Client: An arginine stands out at this site on the bacterial ribonuclease VapC, a long, charged residue beside small helical alanines. How does my nanobody meet it?

The target sequence: MAVVLDSSVWIDWLADQPGAERFTPAFTGTEPPIVPAIVCYEVLRWYRARGLTDDELRIAAVLRQGRVMPLTAELAEAAVDLAAKHKLAMADAIILATARAHGAELWTEDGDFTGLAGVRVFEKLS

The starting nanobody: EVQLVESGGGLVQAGGSLRLSCVASGIDLDLENMAWYRQPPGNERDWVATILGGGIFYADSVKGRFTVSRDNAKNTLYLQMNSLEPEDTATYYCWDMERNIWGQGTLVTVSS

Predicted structure:
């Protein structure tokens, strides 16, 4: 099964935060994770905001090892509906739409996704 | 109560075609986000196709061979499967994603 990791999961895994080992199965399977392009933006923005620019090339390279998916008009239209139905922020809805459009399970630490089919919500450990 | 019932499975030779149906009751499929999945014998469920908003998305392994459609008058989702291969042998399920309701499945066997 393919997976999509939201930005907070990526950040916790890349920075080896508490509990990051829970996400290792996303990288040891036969398929790379699917990476919505907006996740690339959010992860790299997180590093830059903290002055971690020496790491940005490595982080970008790791993200590009995944299957990076662009935001198409079709996905954007689906995300509007998901945001309205589930009261999700724009980025979250785009990430969910991308996961669903590729038959992928979404892994997140965001409780706003609790109870949604095809989403695995992890407890934030920090 | 919401129910989904798949039908149309059976035995077919490689290169053949089948059309699967997923009939819904208790909901109007017209506006639902729906998916087709399949479970090969002894394996996990594999994603086949999704209707999400106005878009239809297919797994790479079925693109160009399988087509999803709806008939709103019959409240039915279809999966047209052409150019079938033995690797397509599986139990096929429809799924209402937002309600998290699965059908019971219909078996497709493709002989070589």
């Amino acid at each position: 099964m393919a997976v999509v990791l939201d930005s907070s999961v990526w950040i916790d895994w890349l920075a080896d935060q508490p509990g990051a080992e829970r996400f290792t199965p996303a990288f040891t399977g036969t398929e790379p994770p699917i990476v919505p392009a907006i996740v690339c933006y959010e992860v790299l923005r997180w590093y830059r905001a903290r002055g971690l620019t020496d790491d940005e090339l490595r982080i970008a390279a790791v993200l590009r090892q995944g299957r990076v998916m662009p935001l198409t008009a079709e996905l954007a239209e689906a995300a509007v509906d998901l945001a309205a139905k589930h009261k999700l922020a724009m980025a979250d809805a785009i990430i969910l739409a991308t996961a669903r459009a590729h038959g992928a399970e979404l892994w997140t630490e965001d409780g706003d996704f609790t109870g949604l089919a095809g989403v695995r919500v992890f407890e934030k450990l920090s | 109560e919401v129910q989904l019932v798949e039908s149309g499975g059976g035995l077919v030779q490689a290169g053949g075609s089948l059309r699967l149906s997923c009939v819904a009751s208790g909901i109007d499929l017209d506006l639902e986000n729906m998916a087709w999945y399949r479970q090969p014998p002894g394996n996990e469920r594999d994603w086949v196709a999704t209707i999400l908003g106005g878009g239809i998305f297919y797994a790479d392994s079925v693109k160009g061979r399988f087509t999803v459609s709806r008939d709103n008058a019959k409240n039915t989702l279809y999966l047209q499967m052409n150019s079938l291969e033995p690797e397509d042998t599986a139990t096929y399920y429809c799924w209402d994603m937002e309600r998290n309701i699965w059908g019971q499945g219909t078996l497709v066997t493709v002989s070589s």

Consultant: Every structure and binding effect described here comes from computational prediction, not from an experiment. Numbering runs sequentially along each chain, with no antibody scheme.

That arginine is the target's Arg100. It forms a salt bridge with binder Glu98, touches binder Met97, and hydrogen-bonds through its backbone to binder Thr50. In CDR2, the binder's Leu52 and Phe57 cover a largely nonpolar patch around target Ala101, while framework Trp47 lies against target Ala101, His102 and Gly103. In CDR3, binder Trp95 and Asn100 rest on target Ala117.

Client: What happens with G55N in CDR2 and E98W in CDR3?

Consultant: The variant ranks worse than the start. Binder Asn55 gains a hydrogen bond to target Glu77, and Trp98 leans on target Lys85 and His86, but the glutamate's salt bridge and its hydrogen bond to His86 disappear. Losing that charge may outweigh the gains, though the two changes cannot be separated.

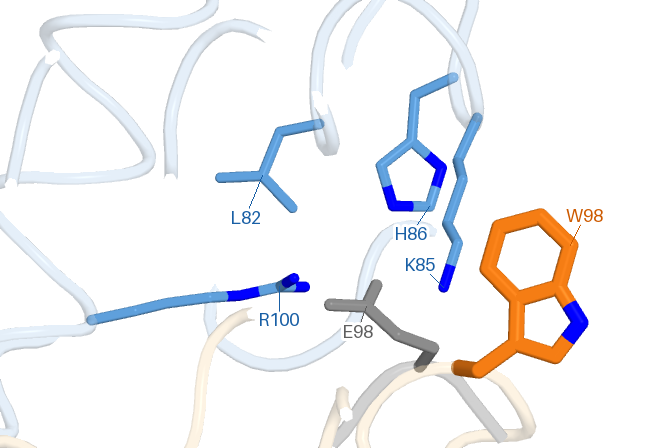
E98W beside target Lys85, His86 and Arg100, with the old side chain gray, the new one orange and target residues blue. Here and below, any dashes link polar atoms that lie close in one sampled model; the text follows the consensus of the predictions, so the two can differ.

Client: And L52F with E98Y?

Consultant: That pair is predicted to diminish binding sharply. Binder Leu52 ordinarily fits among target Ala78, Ala97, Arg100 and Ala101. A ring might crowd them while tyrosine removes the charge at 98, but no reliable pose emerges to support that reading.

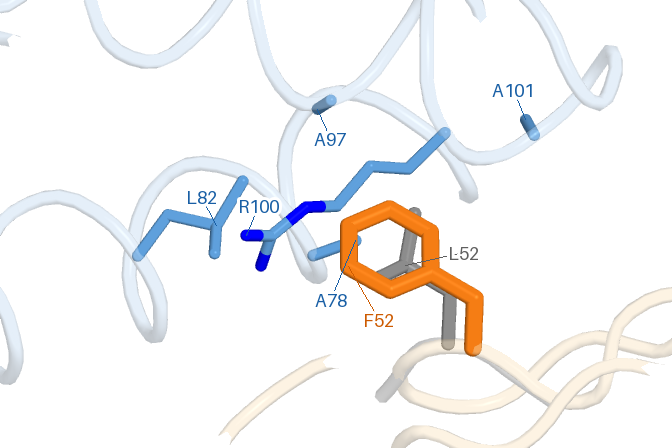
L52F among target Ala78, Leu82, Ala97, Arg100 and Ala101.

Client: What about N100D, in CDR3?

Consultant: It ranks about the same, so the start remains the running best. Aspartate sits against target Ala117 just as the similarly sized asparagine does, and its charge finds no partner.

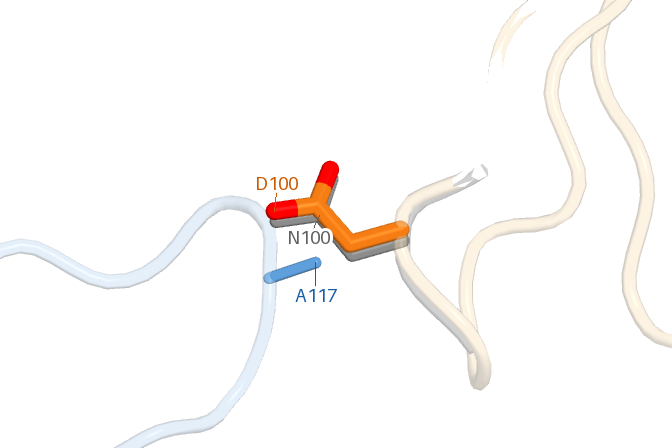
N100D next to target Ala117.

Client: How does E98D fare?

Consultant: This change is expected to enhance affinity, and it becomes the running best. The shorter acid leaves target His86 and Arg100 for a salt bridge with target Lys85. CDR1 also engages: binder Leu31 makes a backbone hydrogen bond to Lys85, and binder Asn33 hydrogen-bonds to target Asp81. The shorter reach plausibly lets both loops settle against this helix.

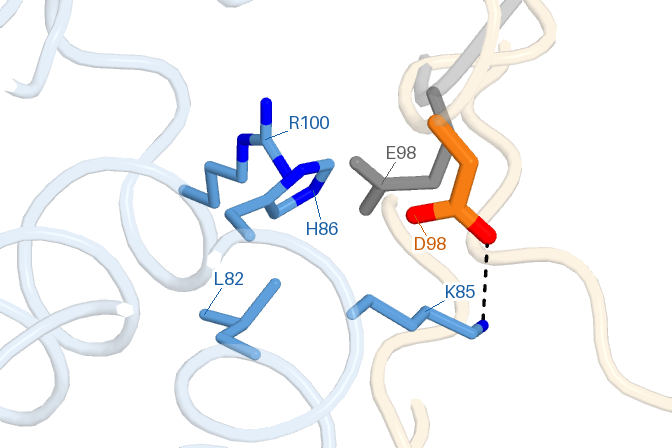
E98D with target Leu82, Lys85, His86 and Arg100.

Client: Building on that, what do N33R and W95M do?

Consultant: They are expected to make a weaker binder. Binder Arg33 forms a salt bridge with target Asp81 but puts positive charge near target Lys85, which loses its bonds to binder Leu31 and Asp98. Met95, meanwhile, only grazes target Ala117, where the tryptophan offers a broad face. Either change could be responsible.

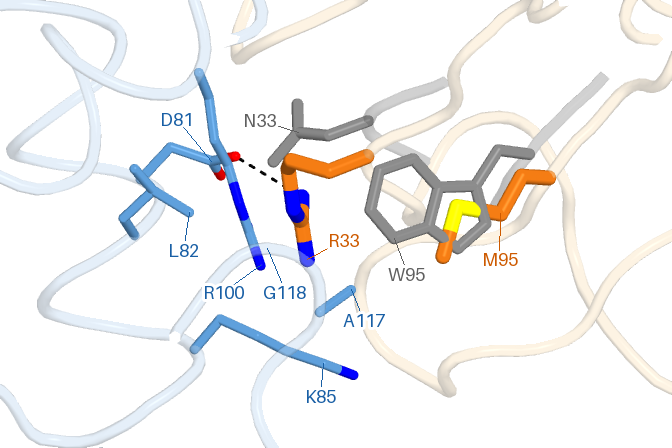
N33R and W95M with target Asp81, Lys85, Arg100 and Ala117.

Client: How about E32S in CDR1 together with N100Q?

Consultant: This ranks worse than the running best. Binder Gln100 adds a hydrogen bond to the backbone of target Gly115, but Ser32 gives up a faint contact with target Lys85, and binder Asn33 lets go of target Asp81. The losses in CDR1 may matter more than the added bond.

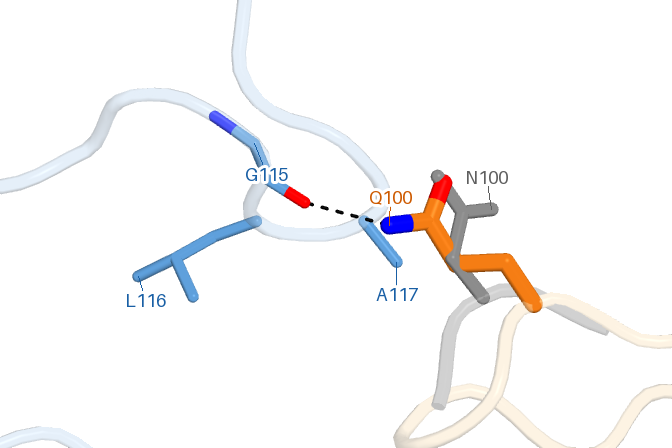
N100Q alongside target Gly115, Leu116 and Ala117.

Client: Suppose I56K in CDR2 is combined with D98E?

Consultant: The combination is expected to reduce affinity. Binder Glu98 returns to target His86 and Arg100, and the Asn33 bond to target Asp81 goes, undoing gains that come with aspartate. Binder Lys56 finds no lasting contact, though it may share the blame.

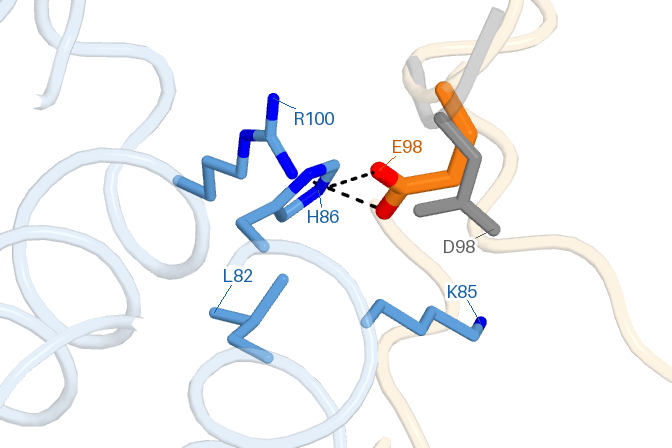
D98E near target Leu82, Lys85, His86 and Arg100.

Client: And D98R alone?

Consultant: It ranks far worse. The complex cannot be placed with confidence, so the new contacts are unknown. The likely trouble is that a long positive side chain replaces an acid near target Lys85 and Arg100, both positive themselves.

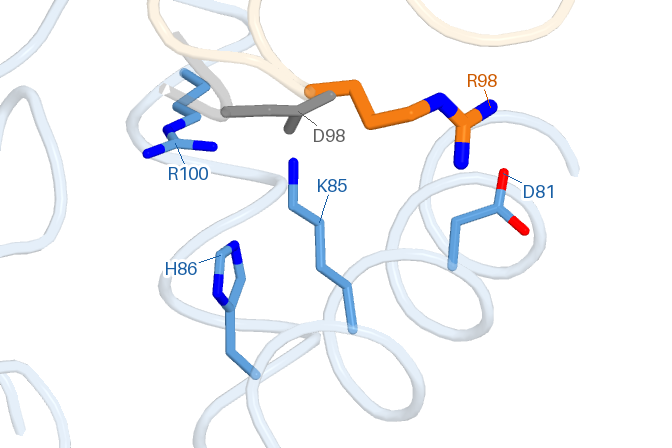
D98R with target Asp81, Lys85, His86 and Arg100.

Client: What comes of L31D in CDR1 and G53A in CDR2?

Consultant: Together they are predicted to boost binding, and both join E98D in the running best. Binder Gly53 merely brushes target Ala78, whereas alanine rests against target Asp81. Binder Asp31 keeps the backbone hydrogen bond to target Lys85, although Leu52 slips away from target Leu82 and Ala97. The added methyl may improve the fit, and an acid may suit the lysine's surroundings, but neither change is tested alone.

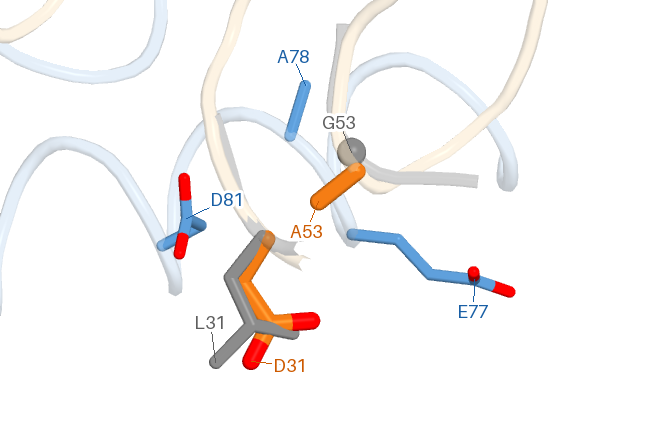
G53A and L31D with target Glu77, Ala78 and Asp81.

Client: From there, what does N100Y do?

Consultant: Expect a weaker binder. Tyrosine lies on target Ala117 as asparagine does, gaining no partner for its extra bulk. The contacts do not explain the decline.

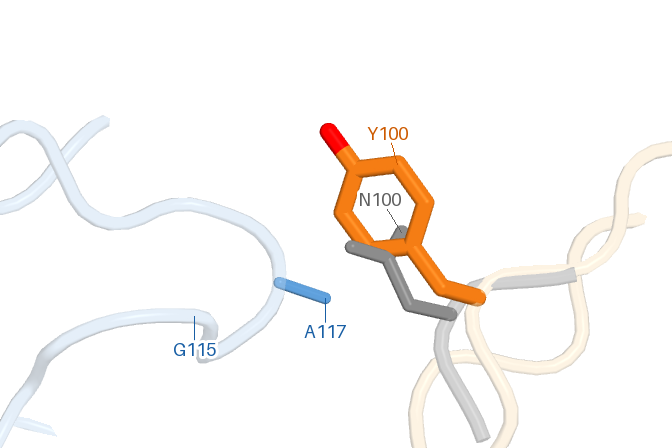
N100Y beside target Gly115 and Ala117.

Client: What about N33L?

Consultant: Leucine there is predicted to diminish binding. It is close to asparagine in size but cannot hydrogen-bond to target Asp81, and it only skims the surface. Binder Asp98 also shifts from target Lys85 to His86 and Arg100, which suggests that the contacts at binder positions 33 and 98 support each other.

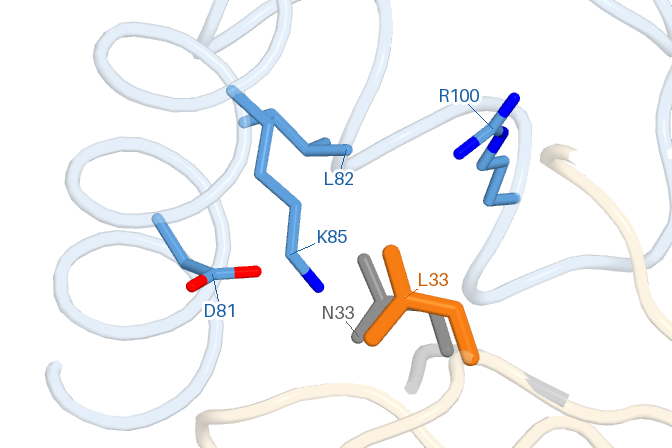
N33L among target Asp81, Leu82, Lys85 and Arg100.

Client: How do G54D in CDR2 and N100T fare together?

Consultant: They rank far worse. Binder Gly54 lies close to target Glu74, Glu77 and Ala78, so an aspartate could be repelled by the glutamates. With no trustworthy pose and a second change present, that remains conjecture.

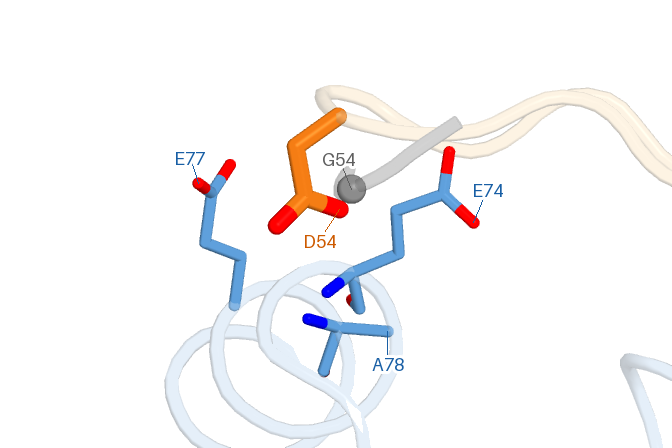
G54D, laid onto the earlier design's pose, near target Glu74, Glu77 and Ala78.

Client: And F57V?

Consultant: This variant is expected to be a much weaker binder. The binder's phenylalanine covers target Leu75 and Ala101, while valine holds no consistent contact with the target. Being hydrophobic is apparently insufficient here without the ring's reach and area.

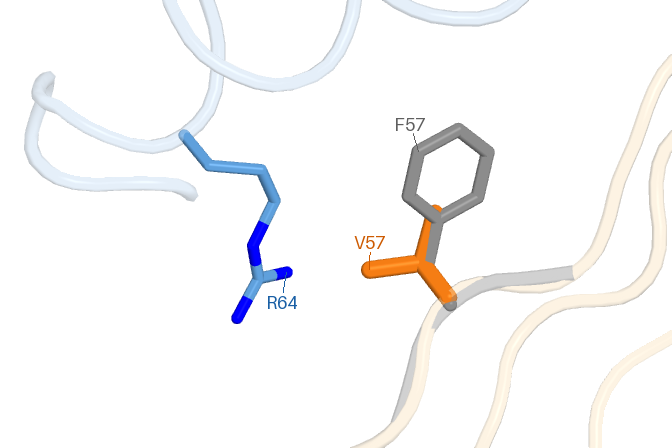
F57V, with the old binder laid onto the new pose and target Arg64 drawn.

Client: What does G54Q do?

Consultant: It is expected to reduce affinity. Glutamine reaches target Glu77, but binder Asn33 loses target Asp81 and binder Leu52 loses target Ala101. A side chain here may nudge the nanobody out of position.

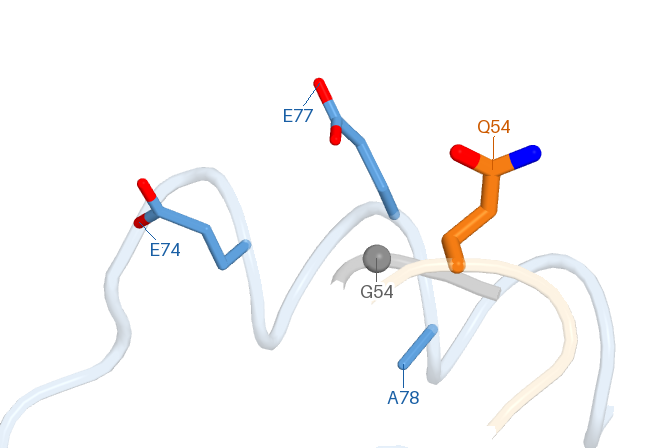
G54Q beside target Glu74, Glu77 and Ala78.

Client: And G54Y, at the same position?

Consultant: It too ranks worse. The ring lies against target Glu77 and Ala78, yet the same contacts of binder Asn33 and Leu52 vanish. Such different side chains causing the same losses suggests that glycine's small size or backbone freedom is what matters.

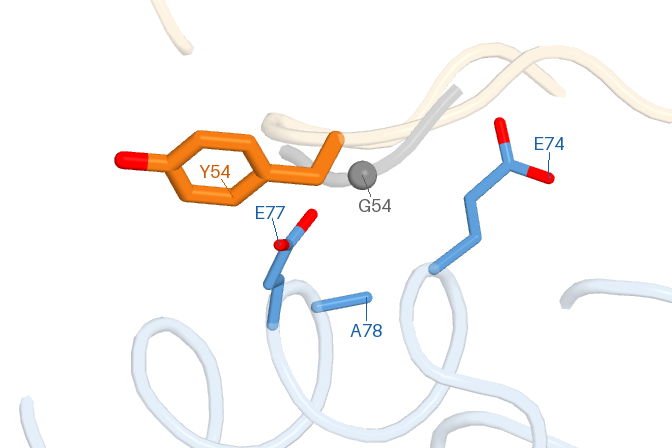
G54Y beside target Glu74, Glu77 and Ala78.

Client: What happens with D98N and N100T?

Consultant: The pair is predicted to diminish binding greatly. Binder Asn98 still touches target Lys85 but, being neutral, makes no salt bridge, and the Asn33 bond to target Asp81 is lost. Binder Thr100 hardly reaches target Gly115 and Ala117. The missing charge is a plausible cause, but both variants containing N100T fall far, so the threonine may contribute.

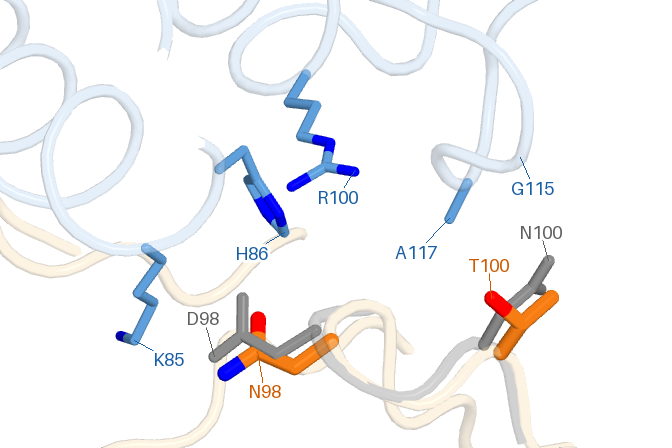
D98N and N100T with target Lys85, His86, Arg100, Gly115 and Ala117.

Client: How about E32Y?

Consultant: Predicted binding is essentially unchanged, and the running best keeps its glutamate. Tyrosine only grazes target Asp81 and Lys85, much as glutamate grazes Lys85, so the position seems peripheral. Binder Asp31 loses its backbone hydrogen bond at no evident cost.

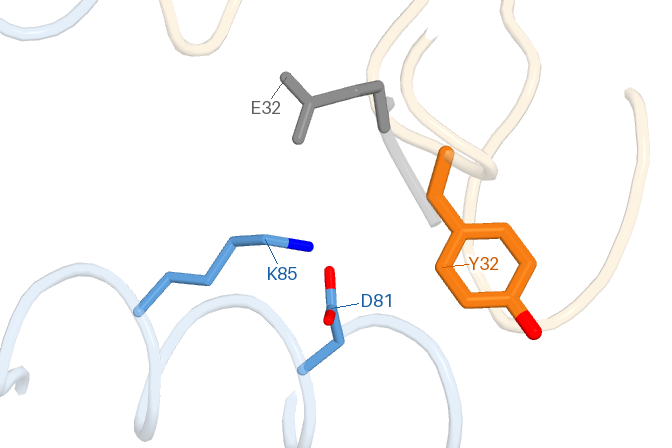
E32Y near target Asp81 and Lys85.

Client: And E32Y combined with L52Y?

Consultant: That ranks far worse. Since E32Y alone is neutral, L52Y is the likely cause. Binder Tyr52 hydrogen-bonds to the backbone of target Ala97 but loses leucine's contact with target Arg100. Binder Asn33 and Ala53 both part from target Asp81, and Asp98 turns toward target His86 and Arg100. The larger ring seems to fit only by disturbing the surrounding interface.

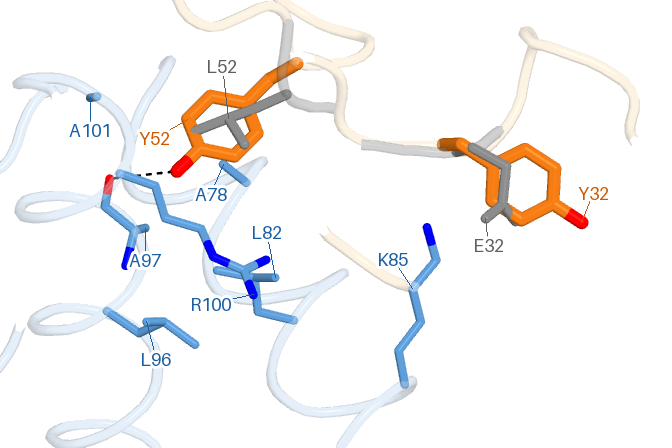
L52Y and E32Y with target Ala78, Lys85, Ala97, Arg100 and Ala101.

Client: What does D98H do?

Consultant: It is expected to reduce affinity substantially. Histidine makes only a glancing contact with target His86, the salt bridge to target Lys85 is gone, and binder Asn33 again releases target Asp81. As a lone change to a mostly neutral side chain, it strengthens the case for an acid here.

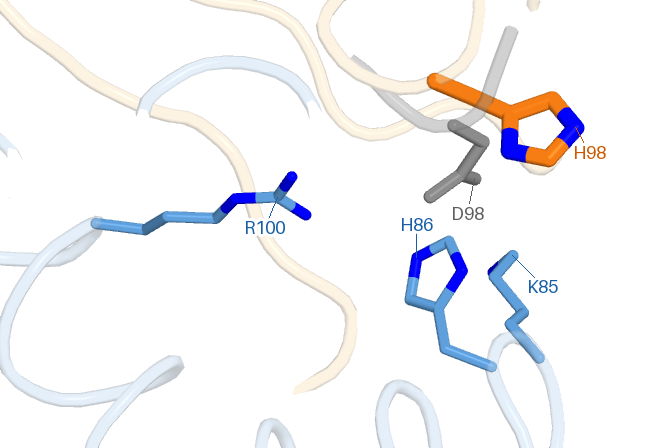
D98H with target Lys85, His86 and Arg100.

Client: Which design is best overall?

Consultant: The one carrying L31D, G53A and E98D. It ranks far better than the start, and its interface is predicted with confidence.

Its sequence: EVQLVESGGGLVQAGGSLRLSCVASGIDLDDENMAWYRQPPGNERDWVATILAGGIFYADSVKGRFTVSRDNAKNTLYLQMNSLEPEDTATYYCWDMDRNIWGQGTLVTVSS

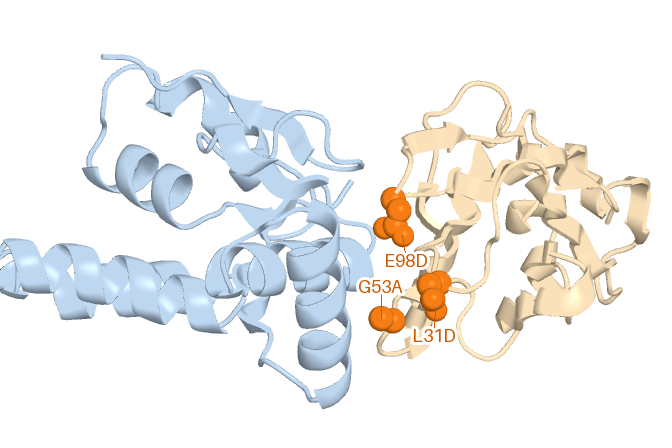
The whole final complex, with the target pale blue, the binder pale orange and side chains that differ from the start as orange spheres.

Client: So what does this target want from a binder?

Consultant: The predictions favor a snug nonpolar core beside a precise polar network. In the core, binder Leu52 and Phe57 cover the patch formed by target Leu75, Ala78, Arg100 and Ala101, with a medium aliphatic side chain preferred at 52 and a ring at 57. Binder Trp47, Thr50, Trp95 and Met97 extend the interface, although none is changed in isolation.

On the polar side, they favor a short acid at binder 98 for target Lys85, even with target Asp81 nearby, and a small neutral hydrogen-bond donor at binder 33 for Asp81. Binder Asp31 and Ala53 are favored as a pair, along with glycine at 54 and asparagine or aspartate at 100.

They disfavor rings at binder 52, valine at 57, added bulk at 54 or 100, leucine or arginine at 33, and neutral or positive residues at 98. Many lower-ranked variants gain a contact while losing the bond between binder Asn33 and target Asp81, so weigh each new contact against what it displaces.